Student: What are we starting from, and how does it sit?

Tutor: A nanobody against an HTH araC/xylS-type domain-containing protein from Budvicia aquatica. The structures are computed rather than measured, and so is every verdict on binding, which reflects how a prediction rates the interface.

Student: Here are the sequences, numbered sequentially rather than by an antibody scheme.

Target: MLMICEHAITERDKNANVDDESIITIHTEIVSNLVGWINENLELPINISMIARKSGYSRWHFQRIFKHVTGQSLALYIRRQRLYKAAWELRHSRFNITDIAYKYQFDSQQSFWRAFRKEFSITPSMYRKIINYNKNS

Starting nanobody: QVKLQESGGGLVQPGESLTLSCAVSVRLSSLAFTGWYRQAPGKQREMVASIDNEGGTKYLDSVKGRFTVSRDNTKNTVKLQMNSLKPEDTAIYYCNAVRLSPGYAEDYWGQGTQVTVSS

Folding the sequences together gives this model.
Amino acid sequence: MLMICEHAITERDKNANVDDESIITIHTEIVSNLVGWINENLELPINISMIARKSGYSRWHFQRIFKHVTGQSLALYIRRQRLYKAAWELRHSRFNITDIAYKYQFDSQQSFWRAFRKEFSITPSMYRKIINYNKNS
Amino acid sequence: QVKLQESGGGLVQPGESLTLSCAVSVRLSSLAFTGWYRQAPGKQREMVASIDNEGGTKYLDSVKGRFTVSRDNTKNTVKLQMNSLKPEDTAIYYCNAVRLSPGYAEDYWGQGTQVTVSS
Repeated sequence: MLMICEHAITERDKNANVDDESIITIHTEIVSNLVGWINENLELPINISMIARKSGYSRWHFQRIFKHVTGQSLALYIRRQRLYKAAWELRHSRFNITDIAYKYQFDSQQSFWRAFRKEFSITPSMYRKIINYNKNS
Repeated sequence: QVKLQESGGGLVQPGESLTLSCAVSVRLSSLAFTGWYRQAPGKQREMVASIDNEGGTKYLDSVKGRFTVSRDNTKNTVKLQMNSLKPEDTAIYYCNAVRLSPGYAEDYWGQGTQVTVSS
């Protein structure tokens, strides 16, 4: 039986069914390997069908496994990791914000701004300005 | 709260070396970036070296090849090895950490340590 709750790895299930533990371990290993691949490929288009194929599961089934193991959807995970890399670039490069957005596969500067603000509660432009102000003033 | 404490600053002669250390009050893996900035009198604070959780680094061009940033996750410290020091390196050096979390993006700074390279 696959775990349904994100907290099912807690102490409550120490006597859990051995088959359930084996399934969780297999899924955790599969997801861990694919997370590594995802993080090495954030600047390229990520084909979710190819990721699912590498996992040995259908696209739909893999996305549910991923969410069960990590607590977040595959799409949200990828977007979140891209936003973290973009934050690095905002701080450490002089690339314009539009170029950073496209580098990490956002469709537009506007979609990047919305995603960044939703994730970090600050716009990319303000984030860059605040960091430079604190460093340079 | 993330607390950062620098050490290792001092007065040195040109060509000498110093190692700065920054003790971090949380696990380094919980921080997106850590690094070192400096500010000379009358000048703007500038990035000297930064390091991410994957070991990727970025350096100010004028220190590249002379300075090395590193992390020790077991000791929760960030270090800056400064070799071949020049009078132009004289500044207050600040440790920096960046935490990025859902709903939260924040910089943390140490109080700074003075590095003086005599001319």

Tutor: The binder's CDR1 and CDR2 gather around the target helix bearing Trp88 and His92. CDR3 reaches target Tyr84, Glu119, Phe120 and Tyr127, while framework Tyr37 hydrogen-bonds to target Arg91. Substitutions are always in the binder, and each variant is built on and compared with the best design so far, the incumbent.

Student: What does N96T+D107S do? Asn96 grazes target Arg91, and Asp107 in CDR3 forms a salt bridge with it.

Tutor: It ranks far worse, with no reliable binding pose. Serine cannot balance arginine's charge, a plausible cause, though Thr96 may contribute.

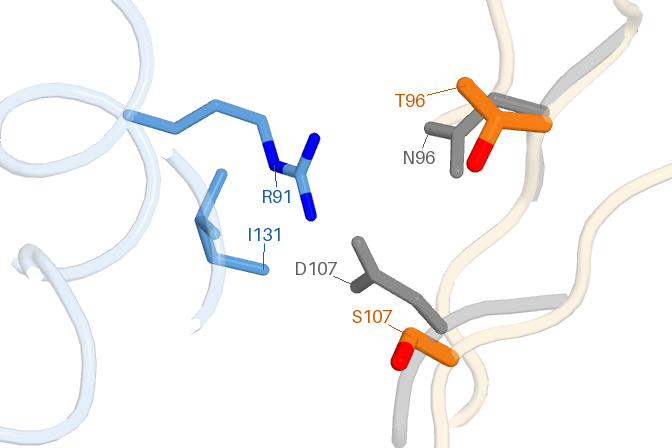
D107S and N96T laid onto the earlier pose near target Arg91 and Ile131, with old side chains gray, new ones orange and target residues blue. Here and below, any dashes link polar atoms that lie close in one sampled model; some don't hold up in repeat predictions, and the text doesn't count them.

Student: And R99L+S101R+E106Y, in CDR3? Ser101 brushes target Glu119 and Phe120; the other two have no lasting contact.

Tutor: This ranks better and becomes the incumbent. Arg101 touches the same pair lightly, Leu99 and Tyr106 make no steady contact, and binder Tyr37 now packs against target Ile131. The effect may be indirect, through loop shape, and no single substitution can be credited.

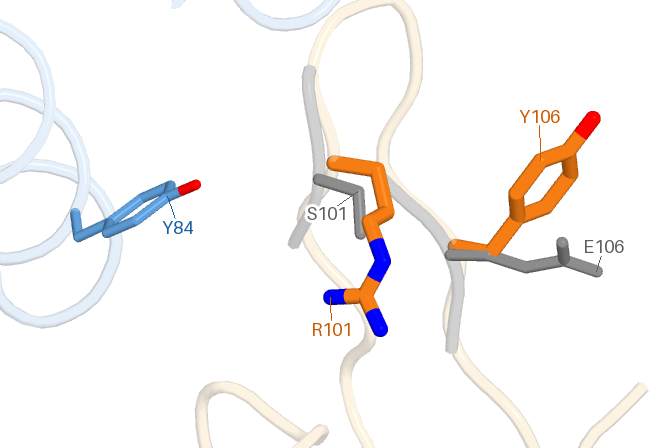
S101R and E106Y, with target Tyr84.

Student: What about R101N+D107L? Arg101 skims target Glu119 and Phe120, and Asp107 pairs with target Arg91.

Tutor: Far worse, and the prediction cannot place the binder confidently. Leucine offers Arg91 no opposite charge, which probably matters, although position 101 changes too.

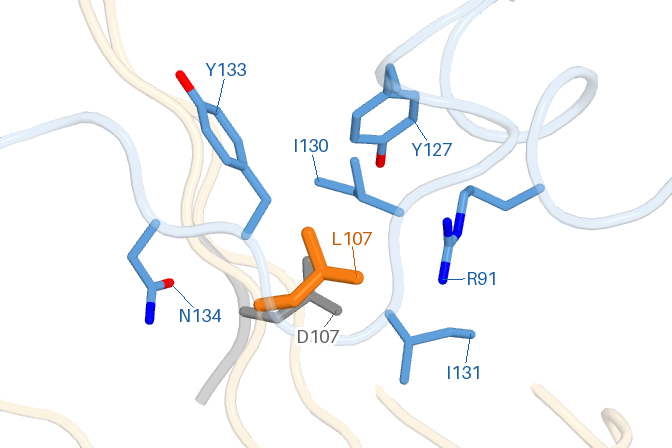
D107L, with target Arg91, Tyr127, Ile130 and Ile131.

Student: F33I+R101V changes that same arginine along with CDR1's Phe33, which rests against target Ala87, Trp88, Arg91 and His92.

Tutor: The variant ranks far worse, without a dependable pose. Isoleucine may be a poor replacement for a flat ring spanning that helix, but Val101 is not cleared.

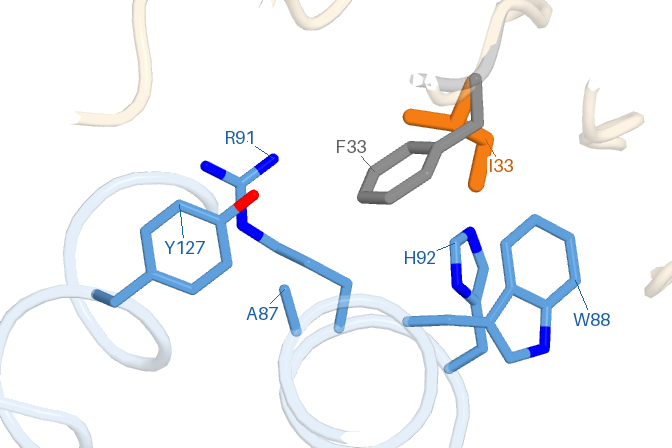
F33I laid onto the earlier pose, with target Ala87, Trp88, Arg91 and His92.

Student: How does E54D+L100F+Y104D fare? Glu54 forms a salt bridge with target Lys85, Leu100 nestles against target Tyr84, Phe120 and Tyr127, and Tyr104 grazes target Glu119 and Phe120.

Tutor: It ranks worse. Asp54 keeps the bridge, and binder Asp52 adds another to Lys85. However, Phe100 trades Tyr127 for target Ala87, and binder Tyr37 leaves target Ile131. The altered packing, or Asp104's negative charge near Glu119, may outweigh the extra bridge.

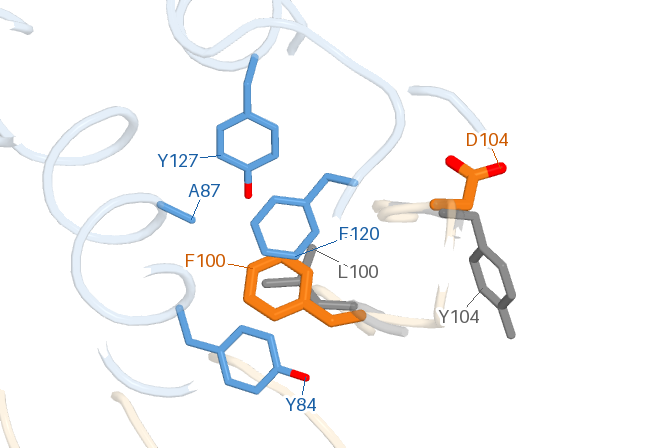
L100F and Y104D, with target Tyr84, Ala87, Phe120 and Tyr127.

Student: And S50L+P102L+G103V? Ser50 lies against target Trp88 and His92, hydrogen-bonding to the latter. Pro102 brushes target Arg80 and Glu119, and Gly103's backbone hydrogen-bonds to target Glu119 and Ser121.

Tutor: That ranks far worse, with no trustworthy pose. Leu50 lacks serine's hydroxyl, and replacing proline and glycine could reshape the CDR3 turn. Any of these might be responsible.

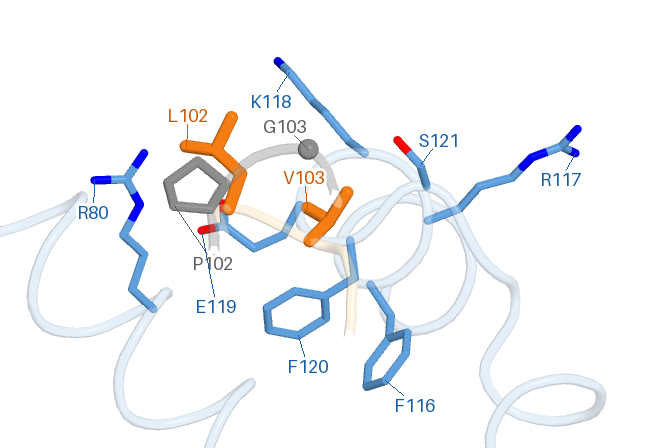
G103V and P102L laid onto the earlier pose, with target Arg80, Glu119, Phe120 and Ser121.

Student: Consider F33V+L100I+G103I. Phe33 covers the target's Trp88 helix, Leu100 meets its Tyr84, Phe120 and Tyr127, and Gly103 bonds to its Glu119 loop.

Tutor: The ranking is far worse and the placement uncertain. All three new residues branch next to the backbone, which may hamper both packing and the turn. Their effects cannot be separated.

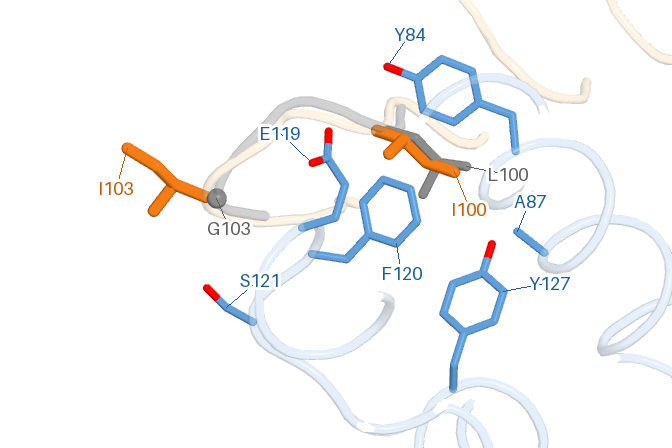
L100I and G103I laid onto the earlier pose, with target Tyr84, Glu119, Phe120 and Tyr127.

Student: What of Y104S+A105N? Tyr104 lightly touches target Glu119 and Phe120, while Ala105 sits against target Tyr127.

Tutor: No convincing pose emerges, and it ranks far worse. Asparagine is larger and more polar than alanine, perhaps awkward against that ring, and losing Tyr104's bulk could also hurt.

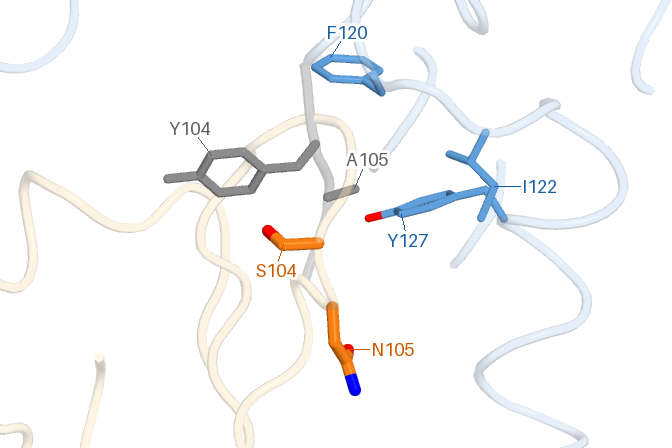
A105N and Y104S laid onto the earlier pose, with target Phe120, Ile122 and Tyr127.

Student: Then F33W+D52R? Phe33 contacts target Ala87, Trp88, Arg91 and His92, and CDR2's Asp52 leans on Trp88.

Tutor: It ranks better, and both substitutions carry forward. Trp33 keeps those partners, and Arg52 still meets Trp88, though its positive charge lies near target Lys85. The pose shifts: binder Ala105 gains target Phe120, while Leu100 loses target Tyr127. The broader ring may cover the helix better, but it isn't tested alone.

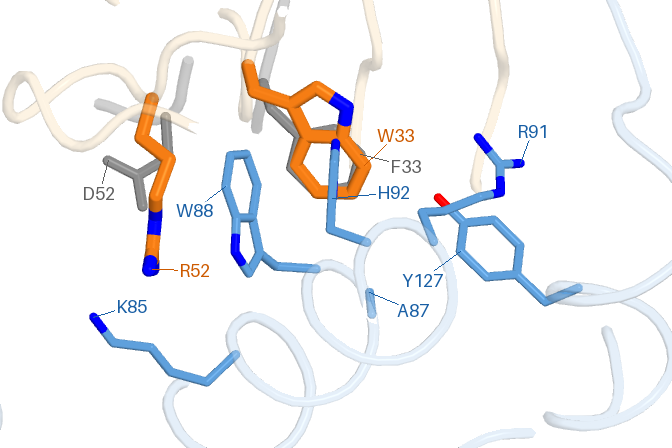
F33W and D52R, with target Lys85, Trp88, Arg91 and His92.

Student: How about D107I+Y108S? Asp107 holds the salt bridge to target Arg91, and Tyr108 just reaches target Asn134.

Tutor: It ranks far worse and finds no assured pose. With Tyr108 so marginal a contact, the lost charge pair is the likelier cause.

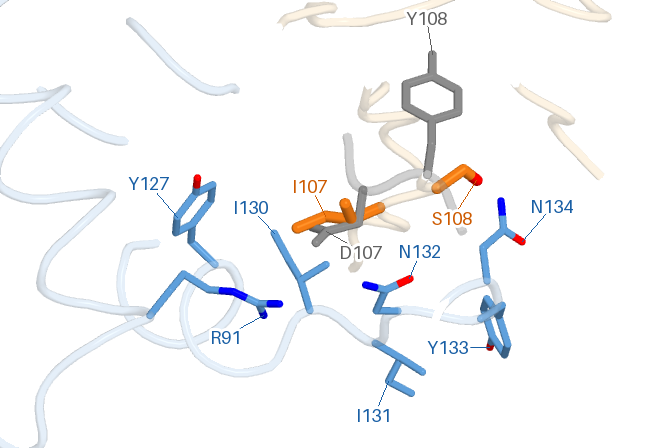
D107I and Y108S, with target Arg91, Tyr127, Ile131 and Asn134.

Student: And L100I+Y104R? Leu100 packs against target Tyr84 and Phe120; Tyr104 skims target Glu119 and Phe120.

Tutor: This one ranks far worse. Yet Ile100 keeps both partners, and Arg104 makes a backbone hydrogen bond with Glu119, so the contacts don't explain the drop.

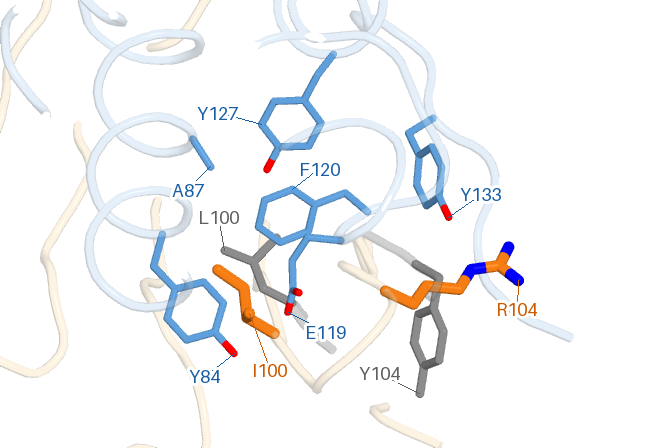
L100I and Y104R, with target Tyr84, Glu119, Phe120 and Tyr127.

Student: What happens with T57A+Y106D+Y108P? Thr57 grazes target Trp88, and both tyrosines now brush target Asn134.

Tutor: The variant ranks far worse and adopts a different pose. Ala57 and Pro108 have no steady contact, and Asp106 forms a backbone hydrogen bond to target Tyr84. Proline's constrained backbone, or the loss of two rings, may rearrange CDR3.

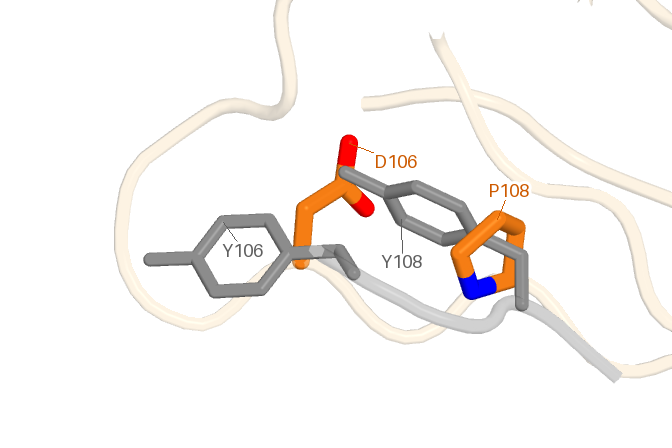
Y106D and Y108P with the old binder laid onto the new pose, and no target residue near enough to draw.

Student: Take R52D+Y104L. Arg52 rests on target Trp88 close to target Lys85, and Tyr104 has slight contact with target Glu119 and Phe120.

Tutor: It ranks better, making it the new incumbent. Asp52 keeps Trp88 without the like charge beside Lys85, and Leu104 touches lightly, as tyrosine did. Binder Leu100 regains target Tyr127, while Gly103 loses its bond to target Ser121. Relieved repulsion may help, as may Leu104. This also hints that Trp33 drove the earlier gain.

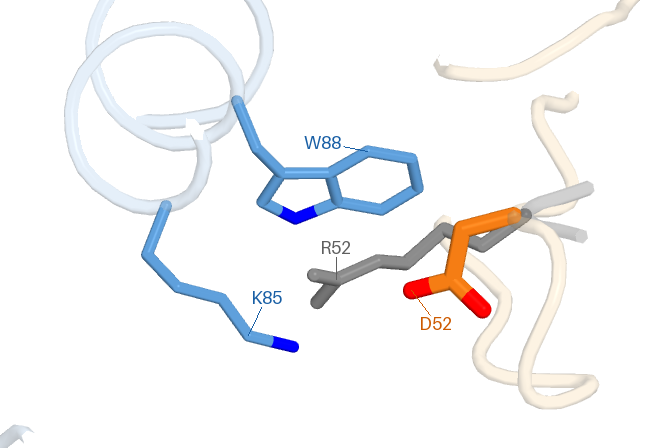
R52D, with target Lys85 and Trp88.

Student: What about S50G+P102L+D107L? Ser50 contacts target Trp88 and hydrogen-bonds to target His92, Pro102 grazes target Arg80, Tyr84 and Glu119, and Asp107 pairs with target Arg91.

Tutor: It ranks far worse, with its pose unresolved. Removing both a hydrogen bond and a salt bridge could account for that, whatever Leu102 does.

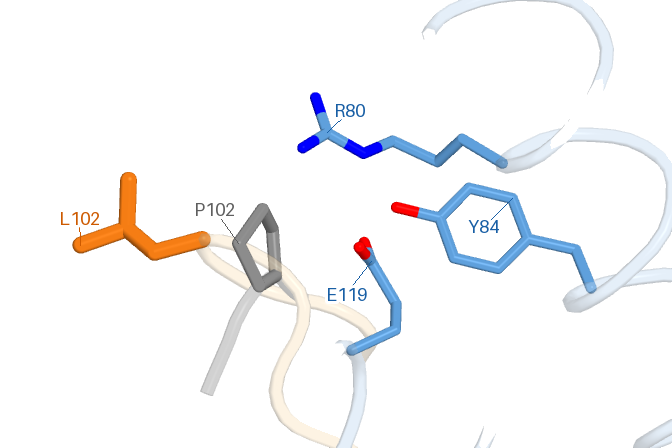
P102L laid onto the earlier pose, with target Arg80, Tyr84 and Glu119.

Student: And W33F+N53D? Trp33 now spans target Ala87, Trp88, Arg91, His92 and Tyr127; Asn53 has no regular partner.

Tutor: The result ranks far worse. Phe33 loses Arg91 and Tyr127, and Asp53 gains no steady contact. The smaller ring's shorter reach seems the likelier reason, though the added charge could matter.

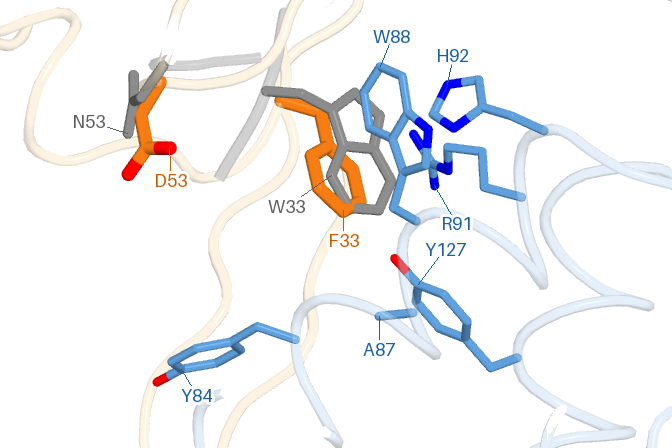
W33F and N53D, with target Trp88, Arg91, His92 and Tyr127.

Student: How does G56H+P102H compare? Gly56 brushes target Trp88, and Pro102 skims target Arg80, Tyr84 and Glu119.

Tutor: It ranks about the same, so the incumbent stays. His56 grazes Trp88 and target Lys85, while His102 packs against Glu119 and hydrogen-bonds to it. Proline is evidently replaceable, but added contacts need not improve predicted binding.

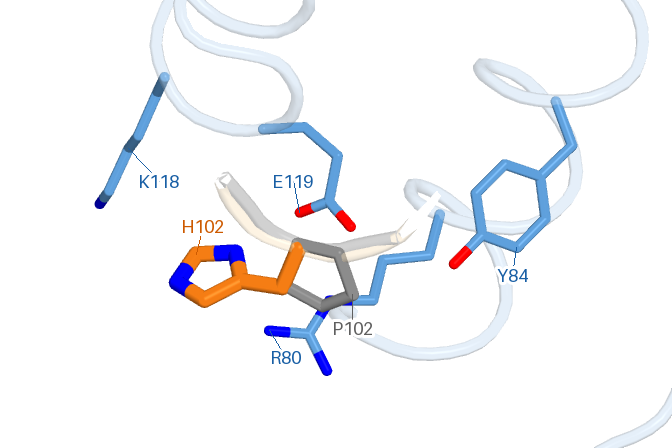
P102H, with target Arg80, Tyr84, Lys118 and Glu119.

Student: And W33F+G103V? Trp33 reaches from the target's Trp88 helix to its Tyr127, and Gly103 bonds backbone to backbone with target Glu119.

Tutor: That ranks far worse, with no credible pose. Phe33 variants can hold a pose when Gly103 remains, so valine may be straining a turn that needs glycine's flexibility.

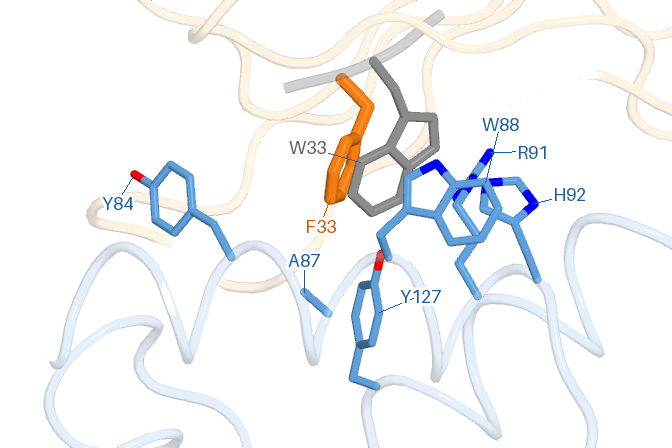
W33F, with target Trp88, Arg91, His92 and Tyr127.

Student: Which design is best overall?

Tutor: The one carrying F33W+R99L+S101R+Y104L+E106Y. It ranks far better than the start, with a confidently predicted interface.

Final nanobody: QVKLQESGGGLVQPGESLTLSCAVSVRLSSLAWTGWYRQAPGKQREMVASIDNEGGTKYLDSVKGRFTVSRDNTKNTVKLQMNSLKPEDTAIYYCNAVLLRPGLAYDYWGQGTQVTVSS

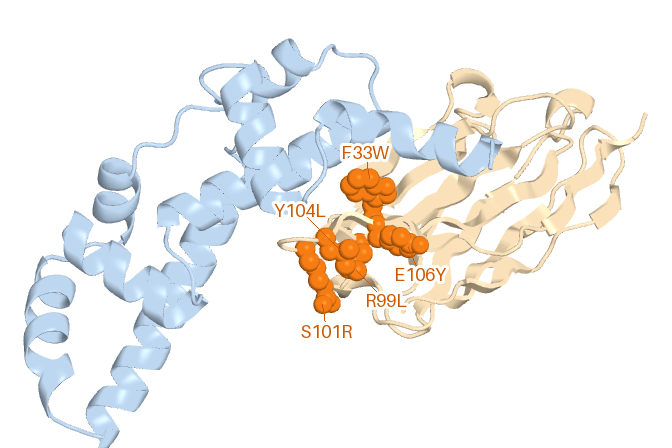
The whole final complex, target pale blue and binder pale orange, with side chains that differ from the start as orange spheres.

Student: So what does this target want from a binder?

Tutor: The predictions favor a broad aromatic at binder position 33, preferably tryptophan, covering target Ala87, Trp88, Arg91, His92 and Tyr127. They favor Asp107 opposite target Arg91, Ser50's hydroxyl at target His92, and an acidic residue at 54 for target Lys85. In CDR3, they favor Leu100 and small Ala105 against the target's aromatic rings, with Gly103 bonding to target Glu119's backbone. Binder Met47 and Lys58 add packing around target His92, and Tyr37 and Trp109 meet target Ile131.

Avoid uncharged replacements at 107, branched aliphatic residues at 33 or 103, and perhaps positive charge at 52. Position 104 fares best with leucine or tyrosine, while 56 and 102 tolerate histidine. Since every variant combines substitutions, each of these preferences remains an inference.